# Lysozyme from Delepquintavirus and a 69-residue minibinder: worked questions

Target, lysozyme from Delepquintavirus (possibly one domain of it): MMKLQDVITGILQREGSKYTNNPNDSGGPTKYGITQATLARYRRRAVTAQEVQNLTEAEARKIYEQLYWYDPGLDKVNALSPKIAEELLDTGVNTGSGRAATFFQRALNGLNNGGKNWPDIAEDGAIGPRTISCYQAFVKQRGAANAEKVMFRYLNGLQLAFYDDLVRRRPKDEEFMYGWVLNRVE
Starting binder: RRRRRRVDREDIRLVAREVRRVFGPEAARAFRRFARRNPRIADAFFEPGLTPQQALDRVLLAFLQEYER

Predicted complex (target, then binder):
């Protein structure tokens, strides 16, 4: 079983602890990979650049935990597969938790054999009890090992397709496509 | 030749959904009006090197700075 704090430590190592506020930087004030807007989302109000600069590592860990693990319901996914929960966490940090949840729901719909095995669910980006029930049915039908393997591949396929569509809409991003595939798609 | 890409409707919907979840439905309606009034806010989605989350964050930040004035 993977520990959430080890996953968060990996994120923090990749993002670094340095405060940045380059006016030409698209993200604006940022520390630990947490932008001003992300901090505003966590605190449920607008925040200043100084508030971002004052973030501690302990606070950053709580922010990642709340916004990217508990709020999206990944603790409930983790009960069925820690590997899939970690994949969704990583996708959510990069593409948004709502989009990661949409990929998960789309995969469950695509694997239900026209609704025969479990019903289609709304691909609404909110992992609720219906989504978890469908995932439980998938695991029961296919067994934990094969369900995990298939879901992992499906999610990575959807993520790759998303980056492919993104660079077609944003040709200048092609210089980053190699890195995205190398580091974000397995 | 210089061309601005249209804002992807899915991207705007994702930001609006997050605004609604965090700040409520009135704020989400205000965000949709903000996005319609500020079509150049989509420039964040065309900045080279932005991840999708970073582009969403930039749009959200611009909204929050105006909304809380």
């Amino acid at each position: 079983m993977m520990k959430l704090q080890d996953v968060i430590t990996g994120i923090l190592q990749r993002e670094g602890s340095k405060y940045t506020n380059n006016p030409n930087d698209s993200g604006g004030p940022t520390k630990y990979g947490i932008t001003q807007a992300t901090l505003a989302r966590y605190r449920r109000r607008a925040v200043t650049a100084q508030e971002v600069q004052n973030l501690t590592e302990a606070e950053a860990r709580k922010i990642y935990e709340q916004l990217y693990w508990y709020d999206p319901g990944l603790d409930k996914v983790n009960a069925l597969s820690p590997k899939i929960a970690e994949e969704l966490l990583d996708t959510g940090v990069n593409t948004g938790s709502g989009r990661a949840a949409t990929f998960f729901q789309r995969a469950l719909n695509g694997l239900n054999n026209g609704g025969k095995n479990w019903p289609d669910i709304a691909e609404d980006g909110a992992i609720g009890p219906r989504t978890i029930s469908c995932y439980q049915a998938f695991v029961k039908q296919r067994g934990a090992a094969n369900a995990e393997k298939v879901m992992f591949r499906y999610l990575n396929g959807l993520q790759l397709a998303f980056y492919d569509d993104l660079v077609r809409r944003r040709p200048k991003d092609e210089e980053f496509m190699y890195g995205w595939v190398l580091n974000r798609v397995e | 030749r210089r061309r601005r890409r249209r804002v992807d409707r899915e991207d705007i919907r994702l930001v609006a959904r997050e605004v609604r979840r965090v700040f409520g439905p009135e704020a989400a309606r205000a965000f949709r009006r903000f996005a319609r009034r500020n079509p150049r806010i989509a420039d964040a989605f065309f900045e080279p090197g932005l991840t999708p989350q970073q582009a969403l964050d930039r749009v959200l930040l611009a909204f929050l700075q105006e909304y809380e004035r």

All structures and binding outcomes here are computed predictions; none has been measured.

## 1. Q54R

Q: The first candidate carries one mutation, Q54R, in the binder's helix 4. What does swapping a neutral amide for a long, positive side chain do?

A: Computed binding goes up, and R54 joins the current lead. Q54 has no steady contact with the target, whereas R54 forms a salt bridge with target E15 and packs against target T35. The likely reason is charge: arginine can pair with an acidic residue that glutamine cannot. Elsewhere, binder E10 gains a salt bridge with target R106, and binder Q53 a hydrogen bond to target Y68.

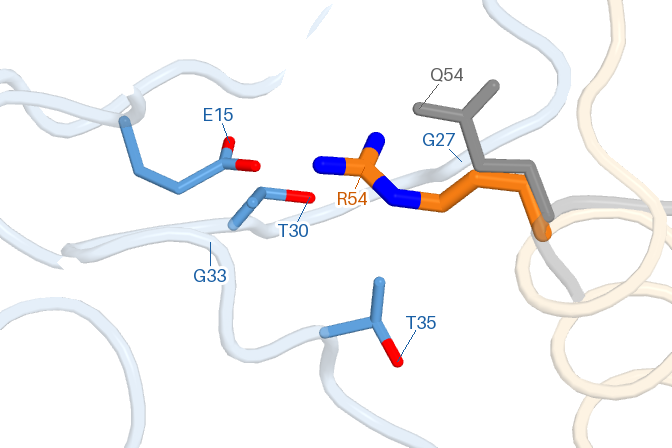
Close-up of Q54R, with the old side chain gray, the new one orange, and target residues E15, G27, T30, G33 and T35 blue. In every panel, a dashed line is a polar contact in that particular model; a bond that most other predictions lack is treated as absent in the text.

## 2. P48S and L60V

Q: Two mutations come together: P48S in the loop before helix 4, and L60V within that helix. Both side chains get smaller. How does the candidate fare?

A: It is a much poorer predicted binder, so the current lead stays. S48 still packs on target K172 and even adds a hydrogen bond to target D173. V60 keeps its contact with target A37 but loses the one L60 makes with target R41, probably because valine is shorter. The E10 and Q53 contacts gained with R54 also vanish. These losses fit the direction of the result but hardly explain its size, and the two mutations cannot be separated.

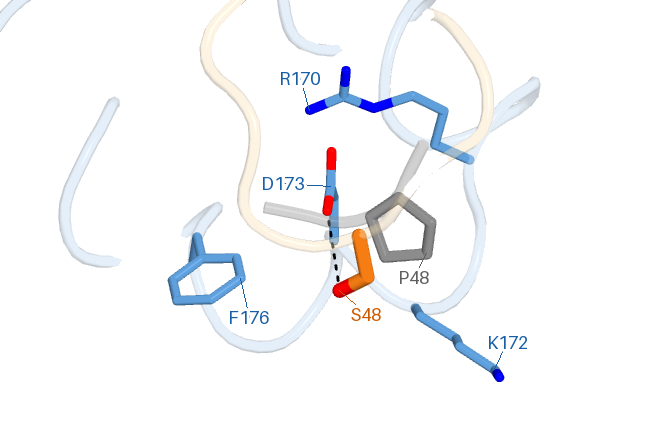
Close-up of P48S, with target residues R170, K172, D173 and F176.

## 3. R1M, V7Q and L56Q

Q: This candidate changes the binder's first residue (R1M), helix 1 (V7Q) and helix 4 (L56Q). Two greasy side chains become polar amides. Is that a gain or a loss?

A: The predicted effect is positive, and all three mutations enter the current lead. Residue 1 has no steady target contact before or after. Q7 packs on target R169, just as V7 does. The clearest change is at position 56, where leucine touches nothing steadily but the glutamine side chain hydrogen-bonds to the backbone of target T95. Polarity plausibly explains that new bond, though no candidate tests L56Q alone.

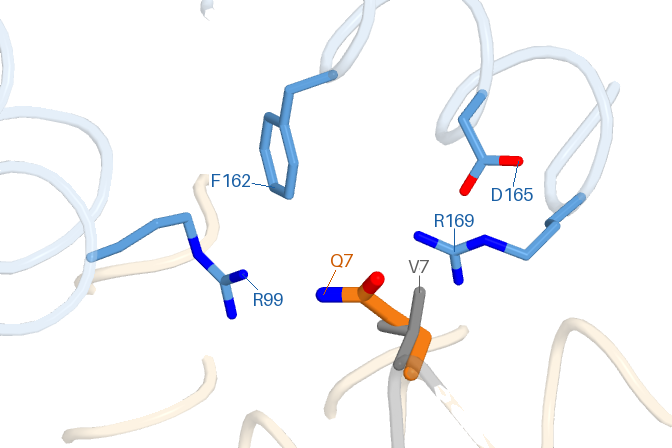
Close-up of V7Q, with target residues R99, F162, D165 and R169.

## 4. F23I and R58P

Q: F23I, at the end of helix 1, replaces an aromatic ring with a branched aliphatic chain. R58P puts a proline inside helix 4. What follows?

A: Computed binding goes down sharply, and neither mutation is kept. In the current lead, F23 packs on target R44 and R45, while R58 packs on target S26 and hydrogen-bonds to it. For the new candidate the model settles on no reliable pose, so its contacts cannot be compared. One plausible cause is the proline, which generally fits poorly in the middle of a helix, but the loss of the aromatic ring may matter too.

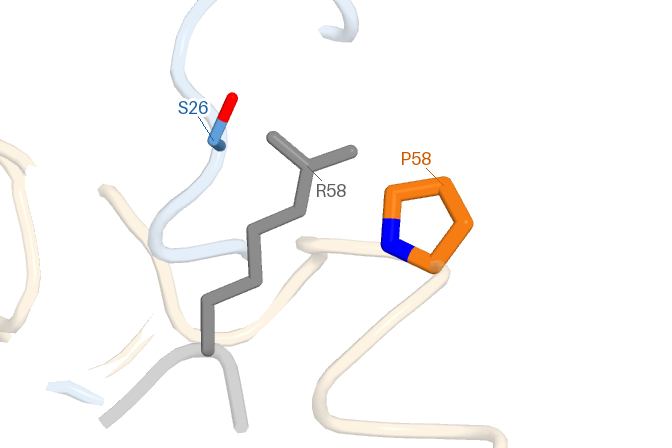
Close-up of R58P, the variant laid onto the earlier design's pose, with target residue S26.

## 5. E18D, E47Q and R58I

Q: E18D in helix 1 keeps the charge but shortens the side chain. E47Q, in the loop before helix 4, removes a charge, and R58I in helix 4 swaps a charged chain for a greasy one. Where does this leave the candidate?

A: It is a poorer predicted binder, and the lead is unchanged. D18 still packs on target R41 but no longer forms the salt bridge that E18 makes there; its shorter reach is a likely reason. I58 packs on target S26 and G27 but gives up R58's hydrogen bond to S26. Q47 gains a hydrogen bond from its own backbone to target R170, which evidently does not compensate. The share of each mutation is unknown.

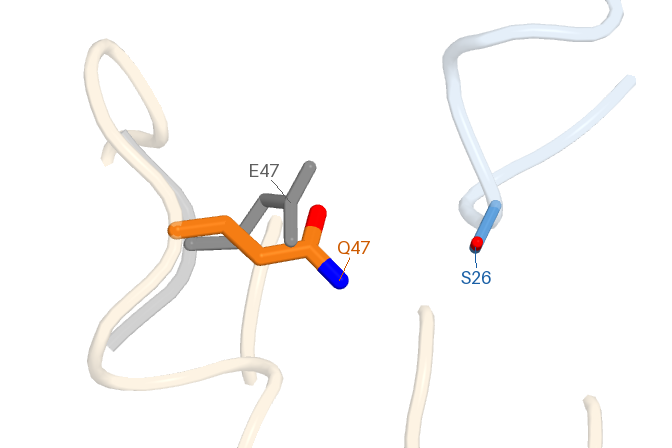
Close-up of E47Q, with target residue S26.

## 6. G49M, T51Q and D57N

Q: G49M and T51Q enlarge two residues in the loop before helix 4, and D57N neutralizes an acid within the helix. Can larger loop side chains find useful partners?

A: They find partners, yet the mutations are predicted to diminish binding, and the lead stands. M49 packs on target F176 but loses the backbone hydrogen bond G49 makes to target D173. Q51 hydrogen-bonds to target E15, Y64 and Y68. N57 keeps the hydrogen bonds to target T35 and T38 but not the packing on T35 and A37. The whole pose shifts, and binder E10 ends up near target E123, where like charges should repel. That shift prevents blaming any one mutation.

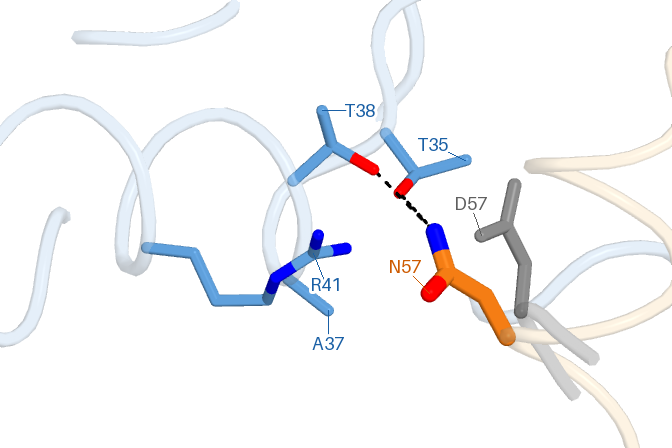
Close-up of D57N, with target residues T35, A37, T38 and R41.

## 7. G49S, Q53E and R54A

Q: G49S adds a small polar group in the loop; in helix 4, Q53E adds a negative charge and R54A trims the arginine to a stub. What is the net effect?

A: Computed binding goes down, and the current lead remains. S49 keeps the backbone hydrogen bond to target D173 and also packs on F176. E53 gains a salt bridge with target R41 but loses its packing on V93 and N94 and its side-chain hydrogen bond to the backbone of G96. A54 loses the salt bridge with target E15, as expected of a side chain with no charge. The new salt bridge does not make up for the combined losses.

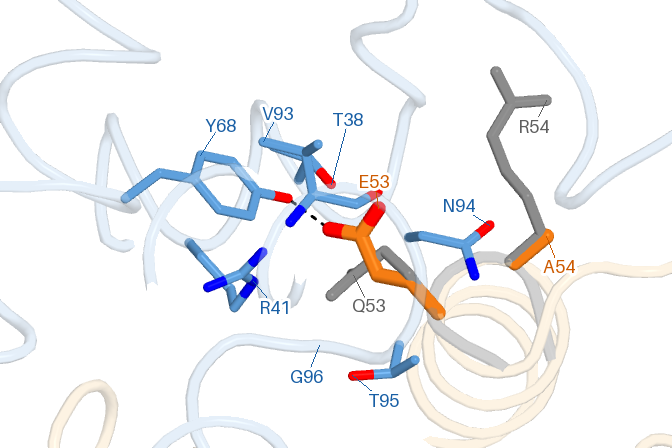
Close-up of Q53E and R54A, with target residues T38, R41, Y68, V93, N94, T95 and G96.

## 8. P48L, R54K and L60H

Q: P48L changes the loop before helix 4. Within the helix, R54K keeps a positive charge and L60H replaces a greasy side chain with a more polar ring. Does the candidate hold up?

A: No: it is a far poorer predicted binder, and nothing is carried forward. The lead's P48 packs on target K172, its R54 pairs with target E15, and its L60 packs on target A37 and R41. The model gives no dependable pose for the new candidate, so the fate of these contacts is unclear. Histidine's polarity may suit position 60 badly, but that is only a guess within a group of three.

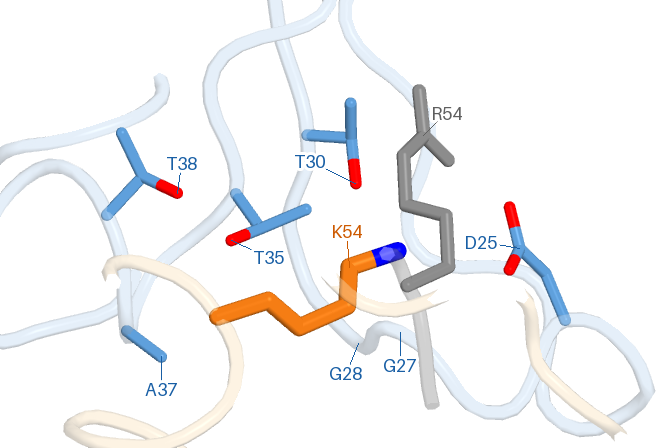
Close-up of R54K, the variant laid onto the earlier design's pose, with target residues D25, G27, G28, T30, T35, A37 and T38.

## 9. R58A and L61Q

Q: Both mutations lie in helix 4. R58A removes a long charged side chain, and L61Q turns a greasy one into an amide. Which way does the prediction move?

A: The pair is predicted to boost binding, and both mutations join the current lead. A58 still packs on target S26, though R58's hydrogen bond is gone. Q61 keeps L61's packing on target Q36 and adds a hydrogen bond to it, a plausible match of one polar amide with another. Nearby, binder E47 now hydrogen-bonds to S26, while R54 loses its salt bridge with target E15. The gain belongs to the pair, not provably to either member.

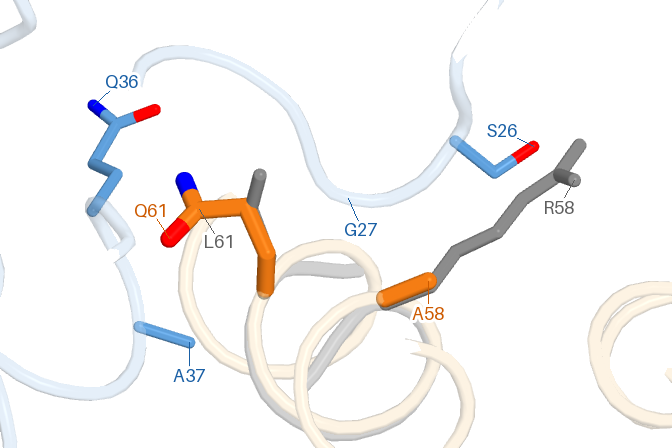
Close-up of L61Q and R58A, with target residues S26, G27, Q36 and A37.

## 10. P48E, L50H and Q53P

Q: P48E and L50H alter the loop before helix 4, and Q53P alters the start of the helix. What happens to this corner of the interface?

A: Computed binding goes down by a wide margin, so the lead is kept. E48 and H50 have no steady target contacts, ending P48's packing on K172 and L50's backbone hydrogen bond to R170. Q53 gives up the most: its hydrogen bonds to target Y68, N94 and G96 and its packing on V93 to G96 shrink to a marginal touch on Y68. Proline has no side-chain amide to replace them. Binder F46 gains packing on target L166, with no visible benefit.

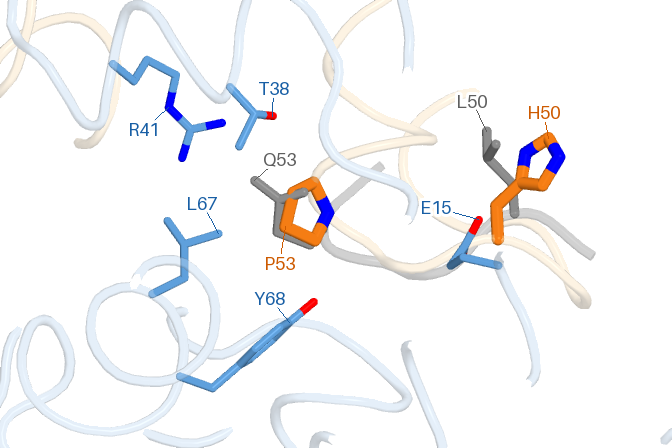
Close-up of Q53P and L50H, the old binder laid onto the new pose, with target residues E15, T38, R41, L67 and Y68.

## 11. L14Q and R54H

Q: L14Q makes a greasy helix 1 position polar, and R54H exchanges the helix 4 arginine for a smaller ring. How does the candidate compare?

A: It is a poorer predicted binder, and the lead does not change. In that lead, R54 forms a salt bridge with target D25 and hydrogen-bonds to T30; H54 only packs on T35. Histidine is shorter and often uncharged, which may be why. Q14 keeps its contact with target R99 but loses the one with G98. Binder E10 and R17 also lose their salt bridges to target R99 and D124.

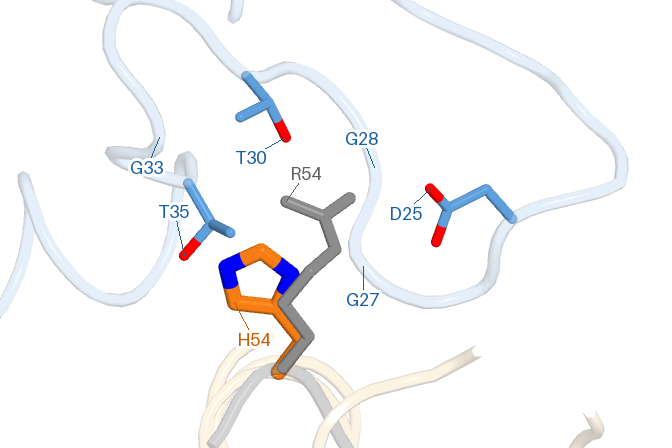
Close-up of R54H, with target residues D25, G27, G28, T30, G33 and T35.

## 12. F46V

Q: A single mutation, F46V, shrinks an aromatic side chain in helix 3. Is the ring needed?

A: Apparently not much: computed binding stays about the same, and the lead keeps F46. The phenylalanine packs on target R169 and R170, while the smaller valine touches only R170. The lost contact seems to carry little weight in the prediction.

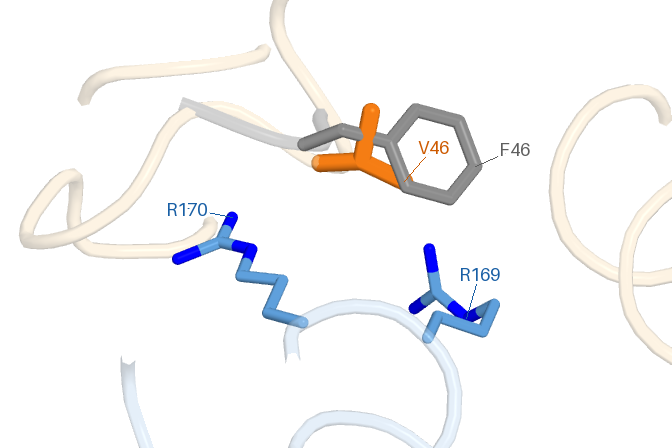
Close-up of F46V, with target residues R169 and R170.

## 13. A55I

Q: A55, in helix 4, has no steady target contact. Does the larger, greasy isoleucine of A55I put the position to use?

A: The predicted effect is strongly negative, and A55 stays. I55 only grazes target R170. Around it, binder F45 loses its backbone hydrogen bond to R170, Q53 its packing on V93, and R54 its hydrogen bond to T30, while Q7, F45 and T51 pick up other contacts. The added bulk may disturb its surroundings, but the contacts alone do not account for so large a drop.

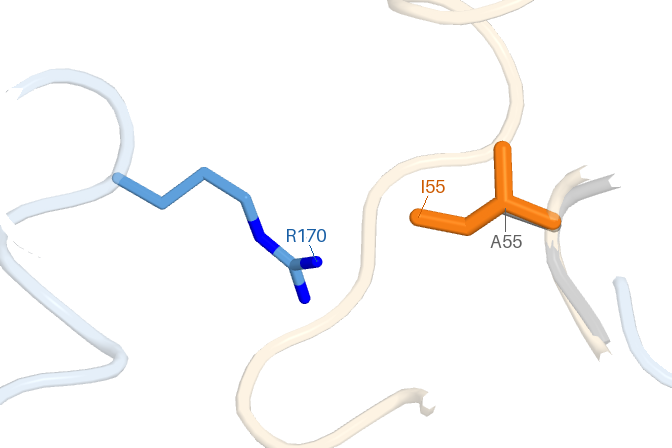
Close-up of A55I, with target residue R170.

## 14. Q7L and E47Q

Q: Q7L makes a helix 1 position greasy, and E47Q neutralizes a loop glutamate that lies near the acidic D25 of the target. Does easing that repulsion help?

A: Not here: the candidate is a poorer predicted binder, and the lead holds. L7 packs on target R169 as Q7 does. Q47 no longer sets a like charge beside D25, but it retains only one hydrogen bond to S26, losing the bond to S26's backbone, the packing there and its own backbone's bond to R170. Those losses plausibly outweigh the relief in charge, although Q7L may contribute.

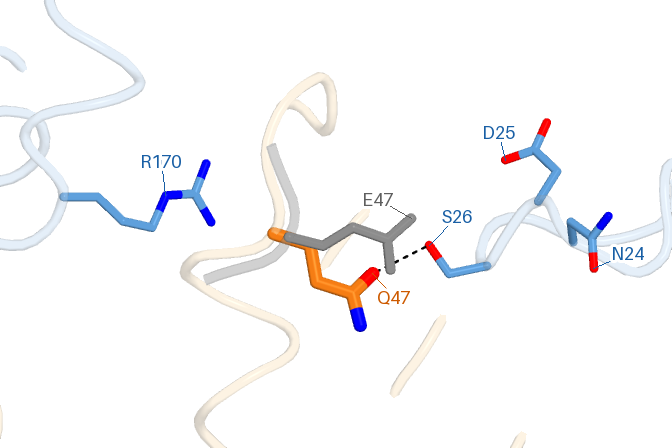
Close-up of E47Q, with target residues N24, D25, S26 and R170.

## 15. L14F and Q65D

Q: L14F enlarges a greasy side chain in helix 1, and Q65D adds a negative charge in helix 4. What does the pair do?

A: Almost nothing: computed binding is level with the current lead, which is retained. F14 packs on target G98 and R99 just as L14 does, probably because both side chains are greasy and sizeable. Position 65 has no steady target contact either way. Binder R17 loses its contacts with target D124, while R54 regains a salt bridge with E15.

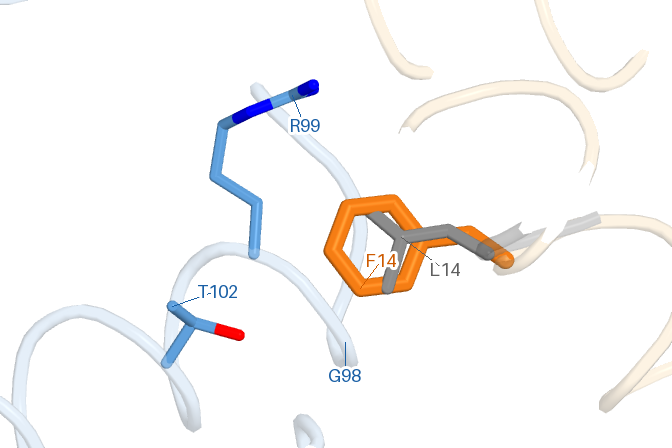
Close-up of L14F, with target residues G98, R99 and T102.

## The best design

The best predicted binder is the candidate with R58A and L61Q, which also carries Q54R, R1M, V7Q and L56Q. It is predicted to bind far better than the starting design.

Best design: MRRRRRQDREDIRLVAREVRRVFGPEAARAFRRFARRNPRIADAFFEPGLTPQRAQDAVLQAFLQEYER

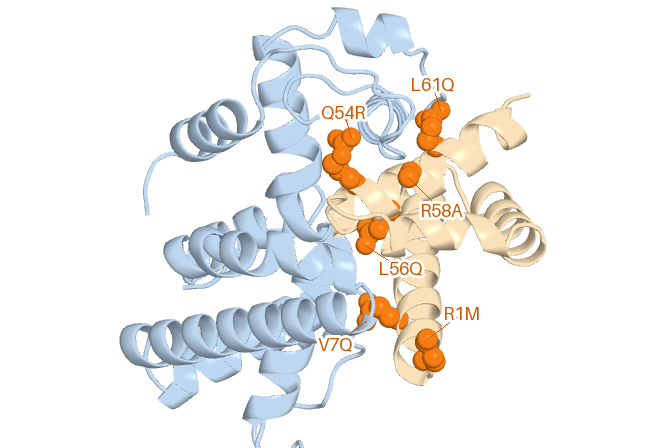
The whole final complex, target pale blue and binder pale orange, with the side chains that differ from the start as orange spheres.

## What this target wants from a binder

The predictions favor a helix 4 rich in polar contacts. Position 54 wants arginine, near target E15, D25 and T30: its arrival alone raises computed binding, and candidates replacing it with alanine, lysine or histidine all fall, though always alongside other mutations. Glutamine suits position 53, beside Y68 and V93 to G96; glutamate and proline both appear in weaker candidates. Glutamines at 56 and 61 and a small alanine at 58 come with gains, but only in groups.

Helix 1 supplies charge and grease. E18 is best kept long enough to pair with target R41, and position 14 seems to accept leucine or phenylalanine against G98 and R99. Position 46 tolerates a smaller side chain.

The predictions advise against bulk at position 55, the clearest warning because A55I is tested alone. They also give reason for caution about changing P48, G49 or L60, and about proline within helix 4, although the evidence there comes from combined mutations.